Student: The target is an HTH marR-type domain-containing protein from the Bacteroidota/Chlorobiota group.

Target sequence: MPAMKIEDEIKQTVFRDSHQKAHINVMYTAGWLGQRQAAAFKSFGVTLPQFNILRILRGQHPKPSTVNLLIERMLDKTSNASRIVDKLESKALVTRTVCPSNRRAVDICITDAGLDLLQRMDLVMQEQPIGLHNLTEEEATQLSALLDKIRD

Starting minibinder: MSLKELVSKFFVNIIEALEAIGDLISGEAYLKIYLIKNKFKNKKLEVDDANTEEEVKYTLKDGLIMLKEAMKEVAEIIAENYEEIVEKLQ

Predicted starting complex, target first:
Amino acid sequence: MPAMKIEDEIKQTVFRDSHQKAHINVMYTAGWLGQRQAAAFKSFGVTLPQFNILRILRGQHPKPSTVNLLIERMLDKTSNASRIVDKLESKALVTRTVCPSNRRAVDICITDAGLDLLQRMDLVMQEQPIGLHNLTEEEATQLSALLDKIRD
Amino acid sequence: MSLKELVSKFFVNIIEALEAIGDLISGEAYLKIYLIKNKFKNKKLEVDDANTEEEVKYTLKDGLIMLKEAMKEVAEIIAENYEEIVEKLQ
């Protein structure tokens, strides 16, 4: 599918300068990528926030995580991490255990089913990368460096 | 109609209203509407994934909080772009 230019996507042909145009394009493209990822994850039976928590838990595995750690590492701080964990537990993708020394502390671990799901998702996304397949390795490296420079 | 279906339709109606507003504006104003719309698209996906009435109610509560803030932002966008909107409605 041919890429539409940012001018067409936001219906604006005149920009104040190239910095404004790039700012708009970064913001639009981040939203665009997120929507495409969400659609792809739906076919695996998870939402984007559910996938993100699973990745965090895999990174900690076999060490358990707490809800506070998940909140700290989530990209979208407005998400209710506890409710997302409830949903993942209902899907048997994580387990939850109350800490005996602190009844408010809960150990959360990814299950073998959760690890298997992530492995299947990784294989599919490696073969059909979402949203960046039109970039060469060199272009993706340059883009990452430029994005890092913005935050410097 | 179940509570889940009602809440899903509620989010669809919000998304469609935002699309209609987006059709009348451009530039950074359009981008703001686009990003707000994406938040509600994500809420719709969340409610569609819900299996219990409790999950549906939580998603609705979050969606109403988002709607309250979105209404403030959308009103500002409409006020700031009033002439463009009126011109396109001719």

Tutor: All structures and binding effects here are predictions from computer-modelled interfaces, not measurements.

Student: Is the mutant with D to N at position 49 a stronger binder than the starting sequence?

Tutor: No, it's predicted to be far weaker, with no reliable placement on the target. D49, in the binder's second helix, touches target T47, hydrogen-bonds with Q50 and, through backbone, K87, and forms a salt bridge with K91. Asparagine is similar in size but neutral, so the charge probably matters.

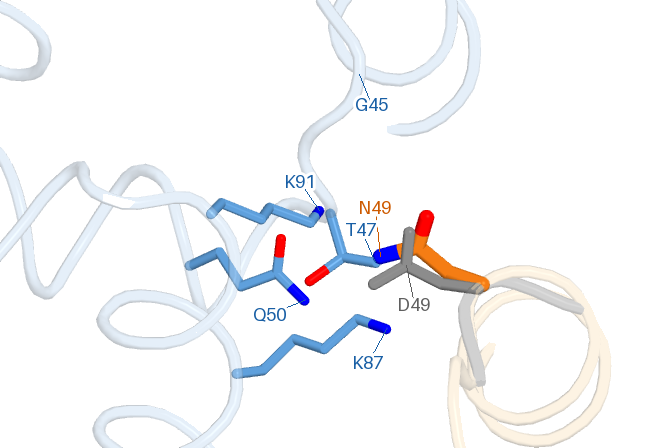
D to N at position 49, overlaid on the parent's pose near target T47, Q50, K87 and K91, with the old side chain gray, the new orange and target residues blue. Each close-up shows one of several predicted models, with close polar atoms joined by dashes; a bond that most other predictions lack is treated as absent in the text.

Student: Assume we introduce K to M at position 41, L to A at 45, N to I at 51 and D to F at 62. Is binding predicted to drop?

Tutor: Yes, sharply, leaving no dependable pose. In the parent sequence, K41 and L45 rest against target Q35 and K42, N51 grazes K87, and D62 has no lasting partner. No single replacement can be blamed.

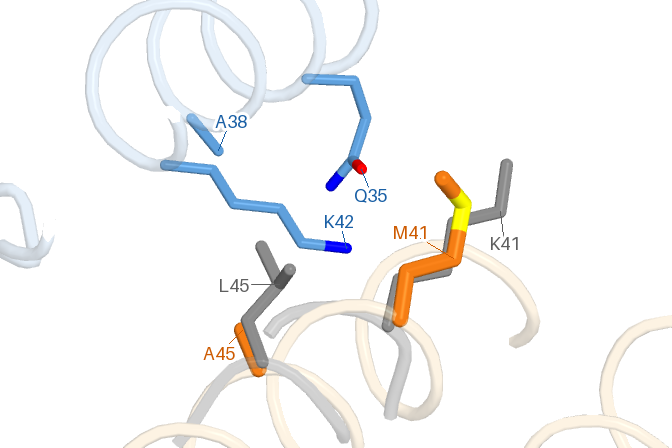
K to M at position 41 and L to A at 45, with target Q35, A38 and K42.

Student: Weaker or stronger: G to E at position 27 with E to Y at 55?

Tutor: Much weaker in the prediction, with uncertain docking. The binder's loop residue G27 hydrogen-bonds backbone to backbone with target I10, where a side chain might intrude. E55, in the third helix, has a salt bridge to target K87 that tyrosine cannot make. Either could be responsible.

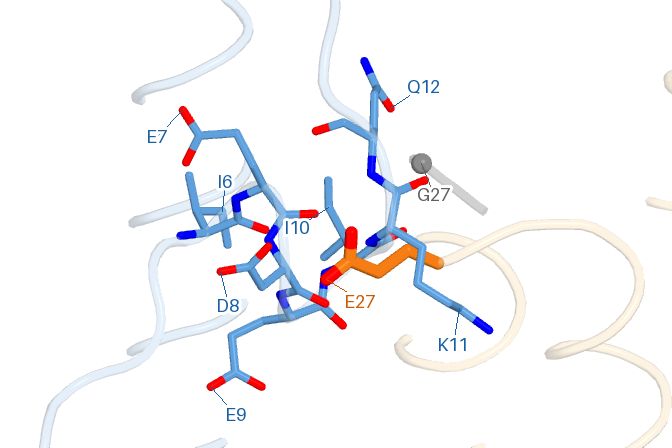
G to E at position 27, overlaid on the parent's pose near target E9, I10 and K11.

Student: Are E to L at position 28 and Y to I at 30 tolerated without loss of affinity?

Tutor: No, predicted affinity falls steeply and the pose becomes unreliable. Early in the binder's second helix, E28 lies against target I24, and Y30 against I10 and K11. Isoleucine's branching near the backbone may fit poorly, but the effects aren't separated.

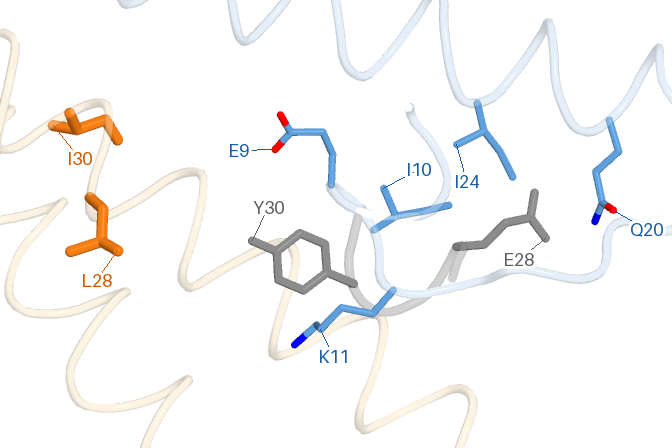
E to L at position 28 and Y to I at 30, overlaid on the parent's pose near target I10, K11 and I24.

Student: Does I to V at position 25 with D to S at 62 make a stronger binder?

Tutor: No, it's computed to be equivalent, so the parent stays. Binder positions 22 and 25 lose backbone hydrogen bonds to target K11, while D23 gains a salt bridge to it, perhaps compensating. Position 62 remains without a stable contact.

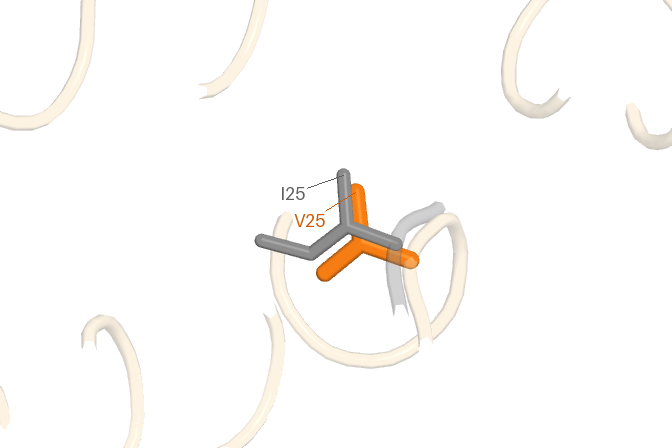
I to V at position 25, with no target residue close enough to draw.

Student: Suppose we make Y to L at position 30 and N to D at 51. Is binding predicted to drop?

Tutor: No, it's predicted to rise, and this becomes the parent sequence. L30 keeps the contacts with target I10 and K11. In the binder's loop, D51 turns a glancing contact with target K87 into a salt bridge. That charge pairing plausibly helps, though the replacements share the credit.

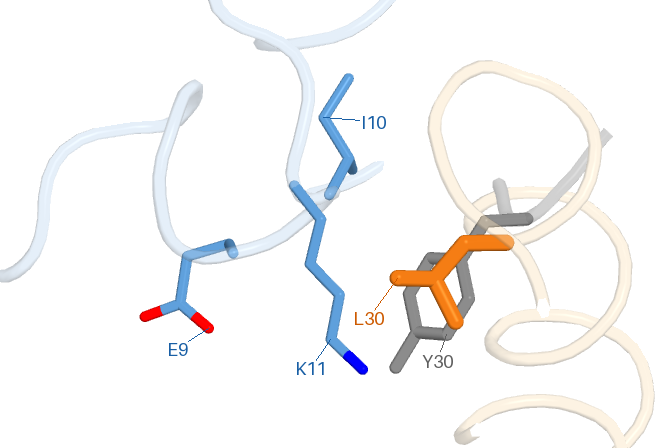
Y to L at position 30, with target E9, I10 and K11.

Student: Weaker or stronger: K to E at position 9?

Tutor: Neither, by prediction, and it isn't kept. This first-helix position engages the target with neither charge.

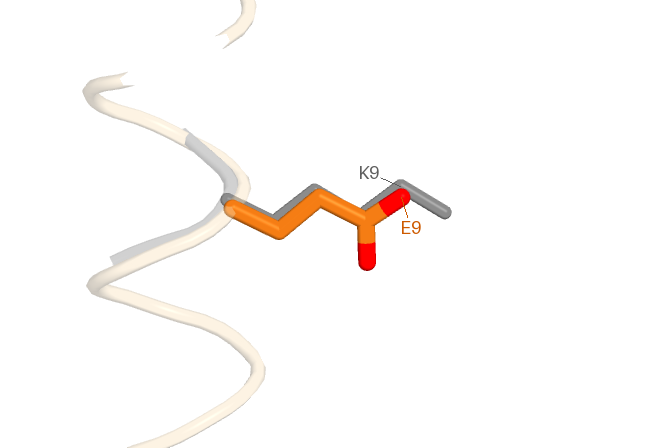
K to E at position 9, with no target residue within drawing range.

Student: Is K to Q at position 39 tolerated?

Tutor: Yes, and predicted affinity even improves, so it joins the parent sequence. Neither side chain consistently reaches the target, though binder L45 now settles against target K42. Removing a positive charge may suit this lysine-bearing surface, but the contacts offer no direct explanation.

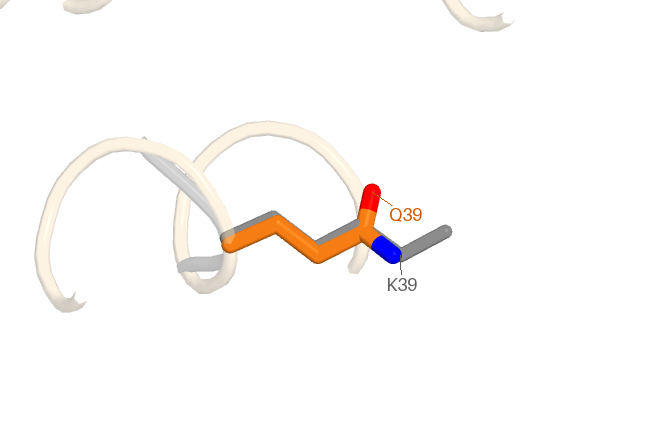
K to Q at position 39, with no target residue near enough to show.

Student: Is binding stronger with E to N at position 28, L to H at 31, Y to R at 34 and D to G at 49?

Tutor: No, it's predicted to be far weaker, without a trustworthy pose. Binder L31 normally nestles against target I24, M27 and Y28, and Y34 against Y28 and G31. Polar replacements probably suit that hydrophobic patch badly, but E28 and the D49 charge disappear too.

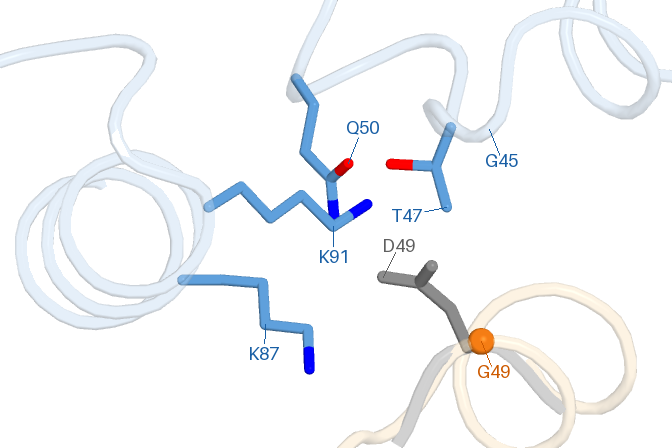
D to G at position 49, overlaid on the parent's pose near target T47, Q50, K87 and K91.

Student: Assume I to L at position 36 and K to E at 72. Is binding predicted to drop?

Tutor: No, it's predicted to stay level, and the parent stands. Neither binder position holds on to the target, before or after.

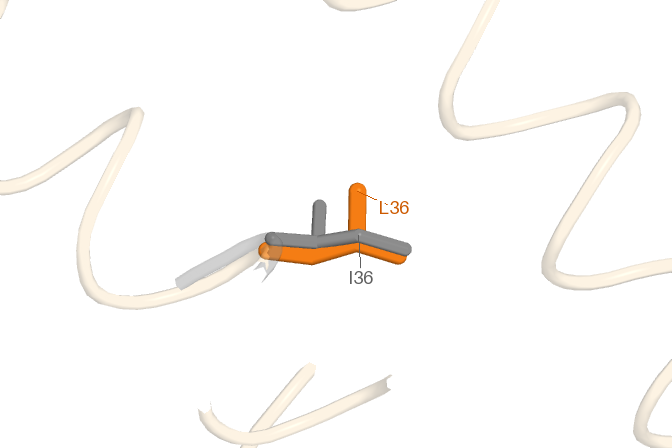
I to L at position 36, with no target residue close enough to draw.

Student: Weaker or stronger: L to F at position 30, Y to F at 34, L to A at 45 and E to Q at 55?

Tutor: Far weaker, as modelled. F30 keeps its contacts, but F34 lacks the hydrogen bond to target W32's backbone. A45 no longer reaches target A38 and K42, and Q55 gives up the K87 salt bridge. Binder D49 picks up a bridge to K87, apparently without making up for the combined losses.

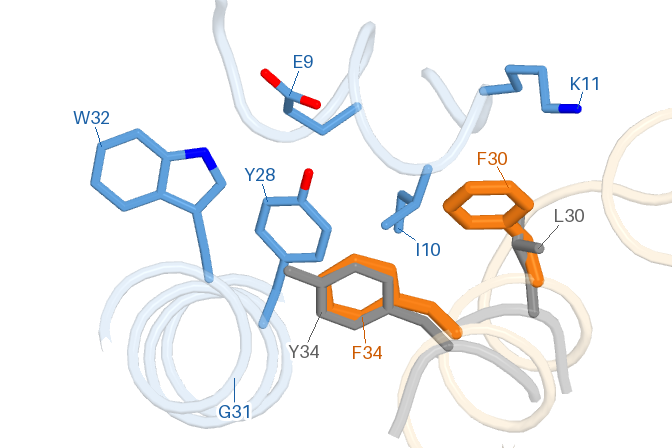
L to F at position 30 and Y to F at 34, with target I10, K11, Y28, G31 and W32.

Student: Can the binder tolerate L to Y at position 30, K to Q at 41, Y to R at 58 and K to F at 68?

Tutor: No, predicted affinity is lost. Positions 30 and 41 keep their partners, and 68 has none. R58 loses tyrosine's hydrogen bond to target N80 and puts positive charge beside target R83. Repulsion is a plausible contributor, even though binder D62 gains a salt bridge to R83.

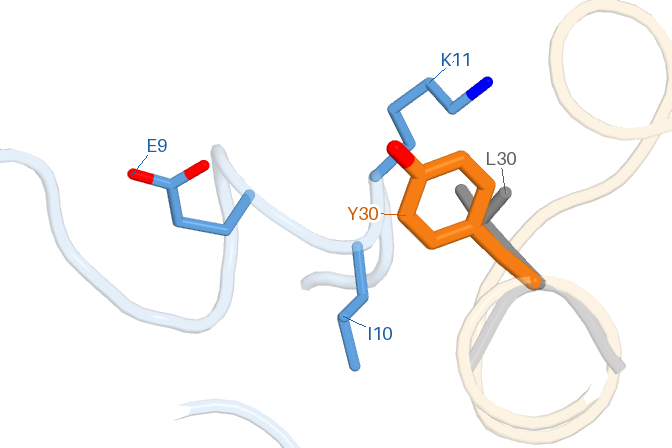
L to Y at position 30, with target E9, I10 and K11.

Student: Do I to V at position 25, K to Q at 32, K to N at 41 and V to L at 47 give a stronger binder?

Tutor: Yes, stronger by prediction, and all carry forward. N41 hydrogen-bonds to target Q35, which lysine only leaned against, and binder D48 gains a salt bridge with target K42, though Y58 loses its bond to N80. V25 still just brushes target K11, while positions 32 and 47 stay out of contact. The new pairings and reduced positive charge may both help.

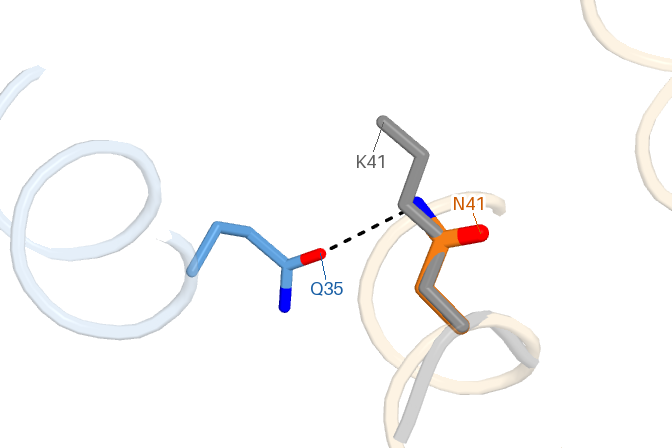
K to N at position 41, with target Q35.

Student: If we introduce E to L at position 46, is binding predicted to drop?

Tutor: Yes, so the parent is retained. Leucine makes fuller contact with target T47, but binder D48 stops resting against target K42. Losing negative charge near a basic surface may outweigh the added contact.

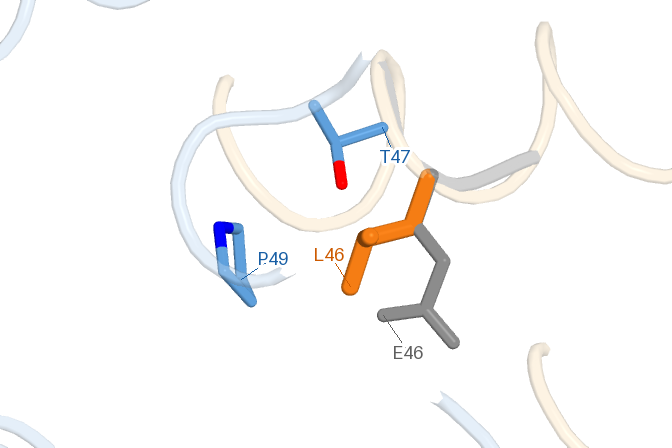
E to L at position 46, with target T47 and P49.

Student: Weaker or stronger: N to D at position 38?

Tutor: Weaker in the prediction, and it's discarded. Both side chains sit against target Q35, and hydrogen bonding persists. Aspartate may pay for being partly buried without a positive partner, though the contacts don't settle that.

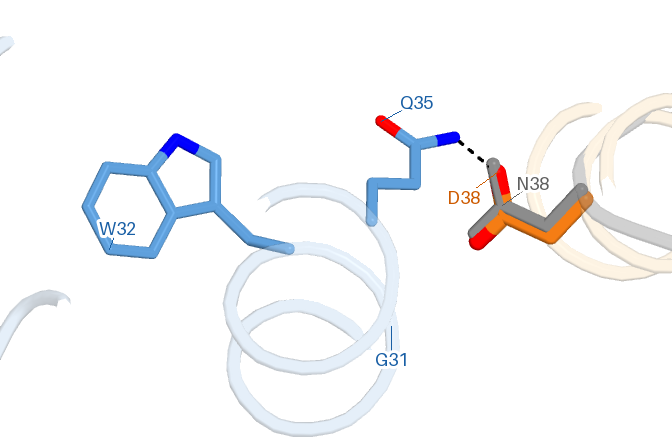
N to D at position 38, with target G31, W32 and Q35.

Student: Is Y to F at position 34 tolerated on its own?

Tutor: Yes, with predicted affinity unchanged, so the parent remains. F34 loses the hydrogen bond to target W32 but lies against Y28, G31 and W32, suggesting the ring matters more than the hydroxyl. Binder D48's packing slips here too, so that alone probably doesn't explain the previous two drops.

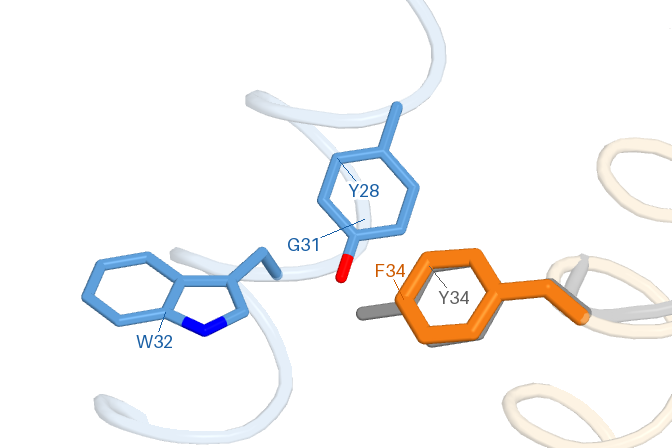
Y to F at position 34, with target Y28, G31 and W32.

Student: Which design is best overall, and what does this target want?

Tutor: The current parent, predicted to bind far better than the start, carries V25, L30, Q32, Q39, N41, L47 and D51.

Final sequence: MSLKELVSKFFVNIIEALEAIGDLVSGEALLQIYLIKNQFNNKKLELDDADTEEEVKYTLKDGLIMLKEAMKEVAEIIAENYEEIVEKLQ

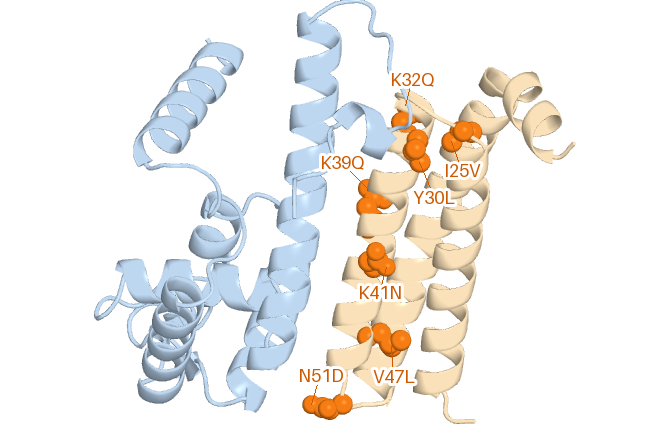
The final complex, with the target pale blue, the binder pale orange and side chains differing from the start as orange spheres.

Tutor: The predictions favor a hydrophobic patch on the binder: L30 against target I10 and K11, L31 against I24, M27 and Y28, and an aromatic ring at 34. They favor neutral amides at binder positions 38, 41 and 42 around target Q35, and leucine at 45 against A38 and K42. Acidic side chains suit the target's lysines: D48 faces K42, D51 and E55 face K87, and D49, the best supported, faces K91.

The predictions argue against neutralizing binder D49, making 46 hydrophobic or putting an acid at 38. More tentatively, because these changes came in groups, they disfavor replacing G27 or E28, making 31 and 34 polar, shrinking L45, or placing positive charge beside target R83.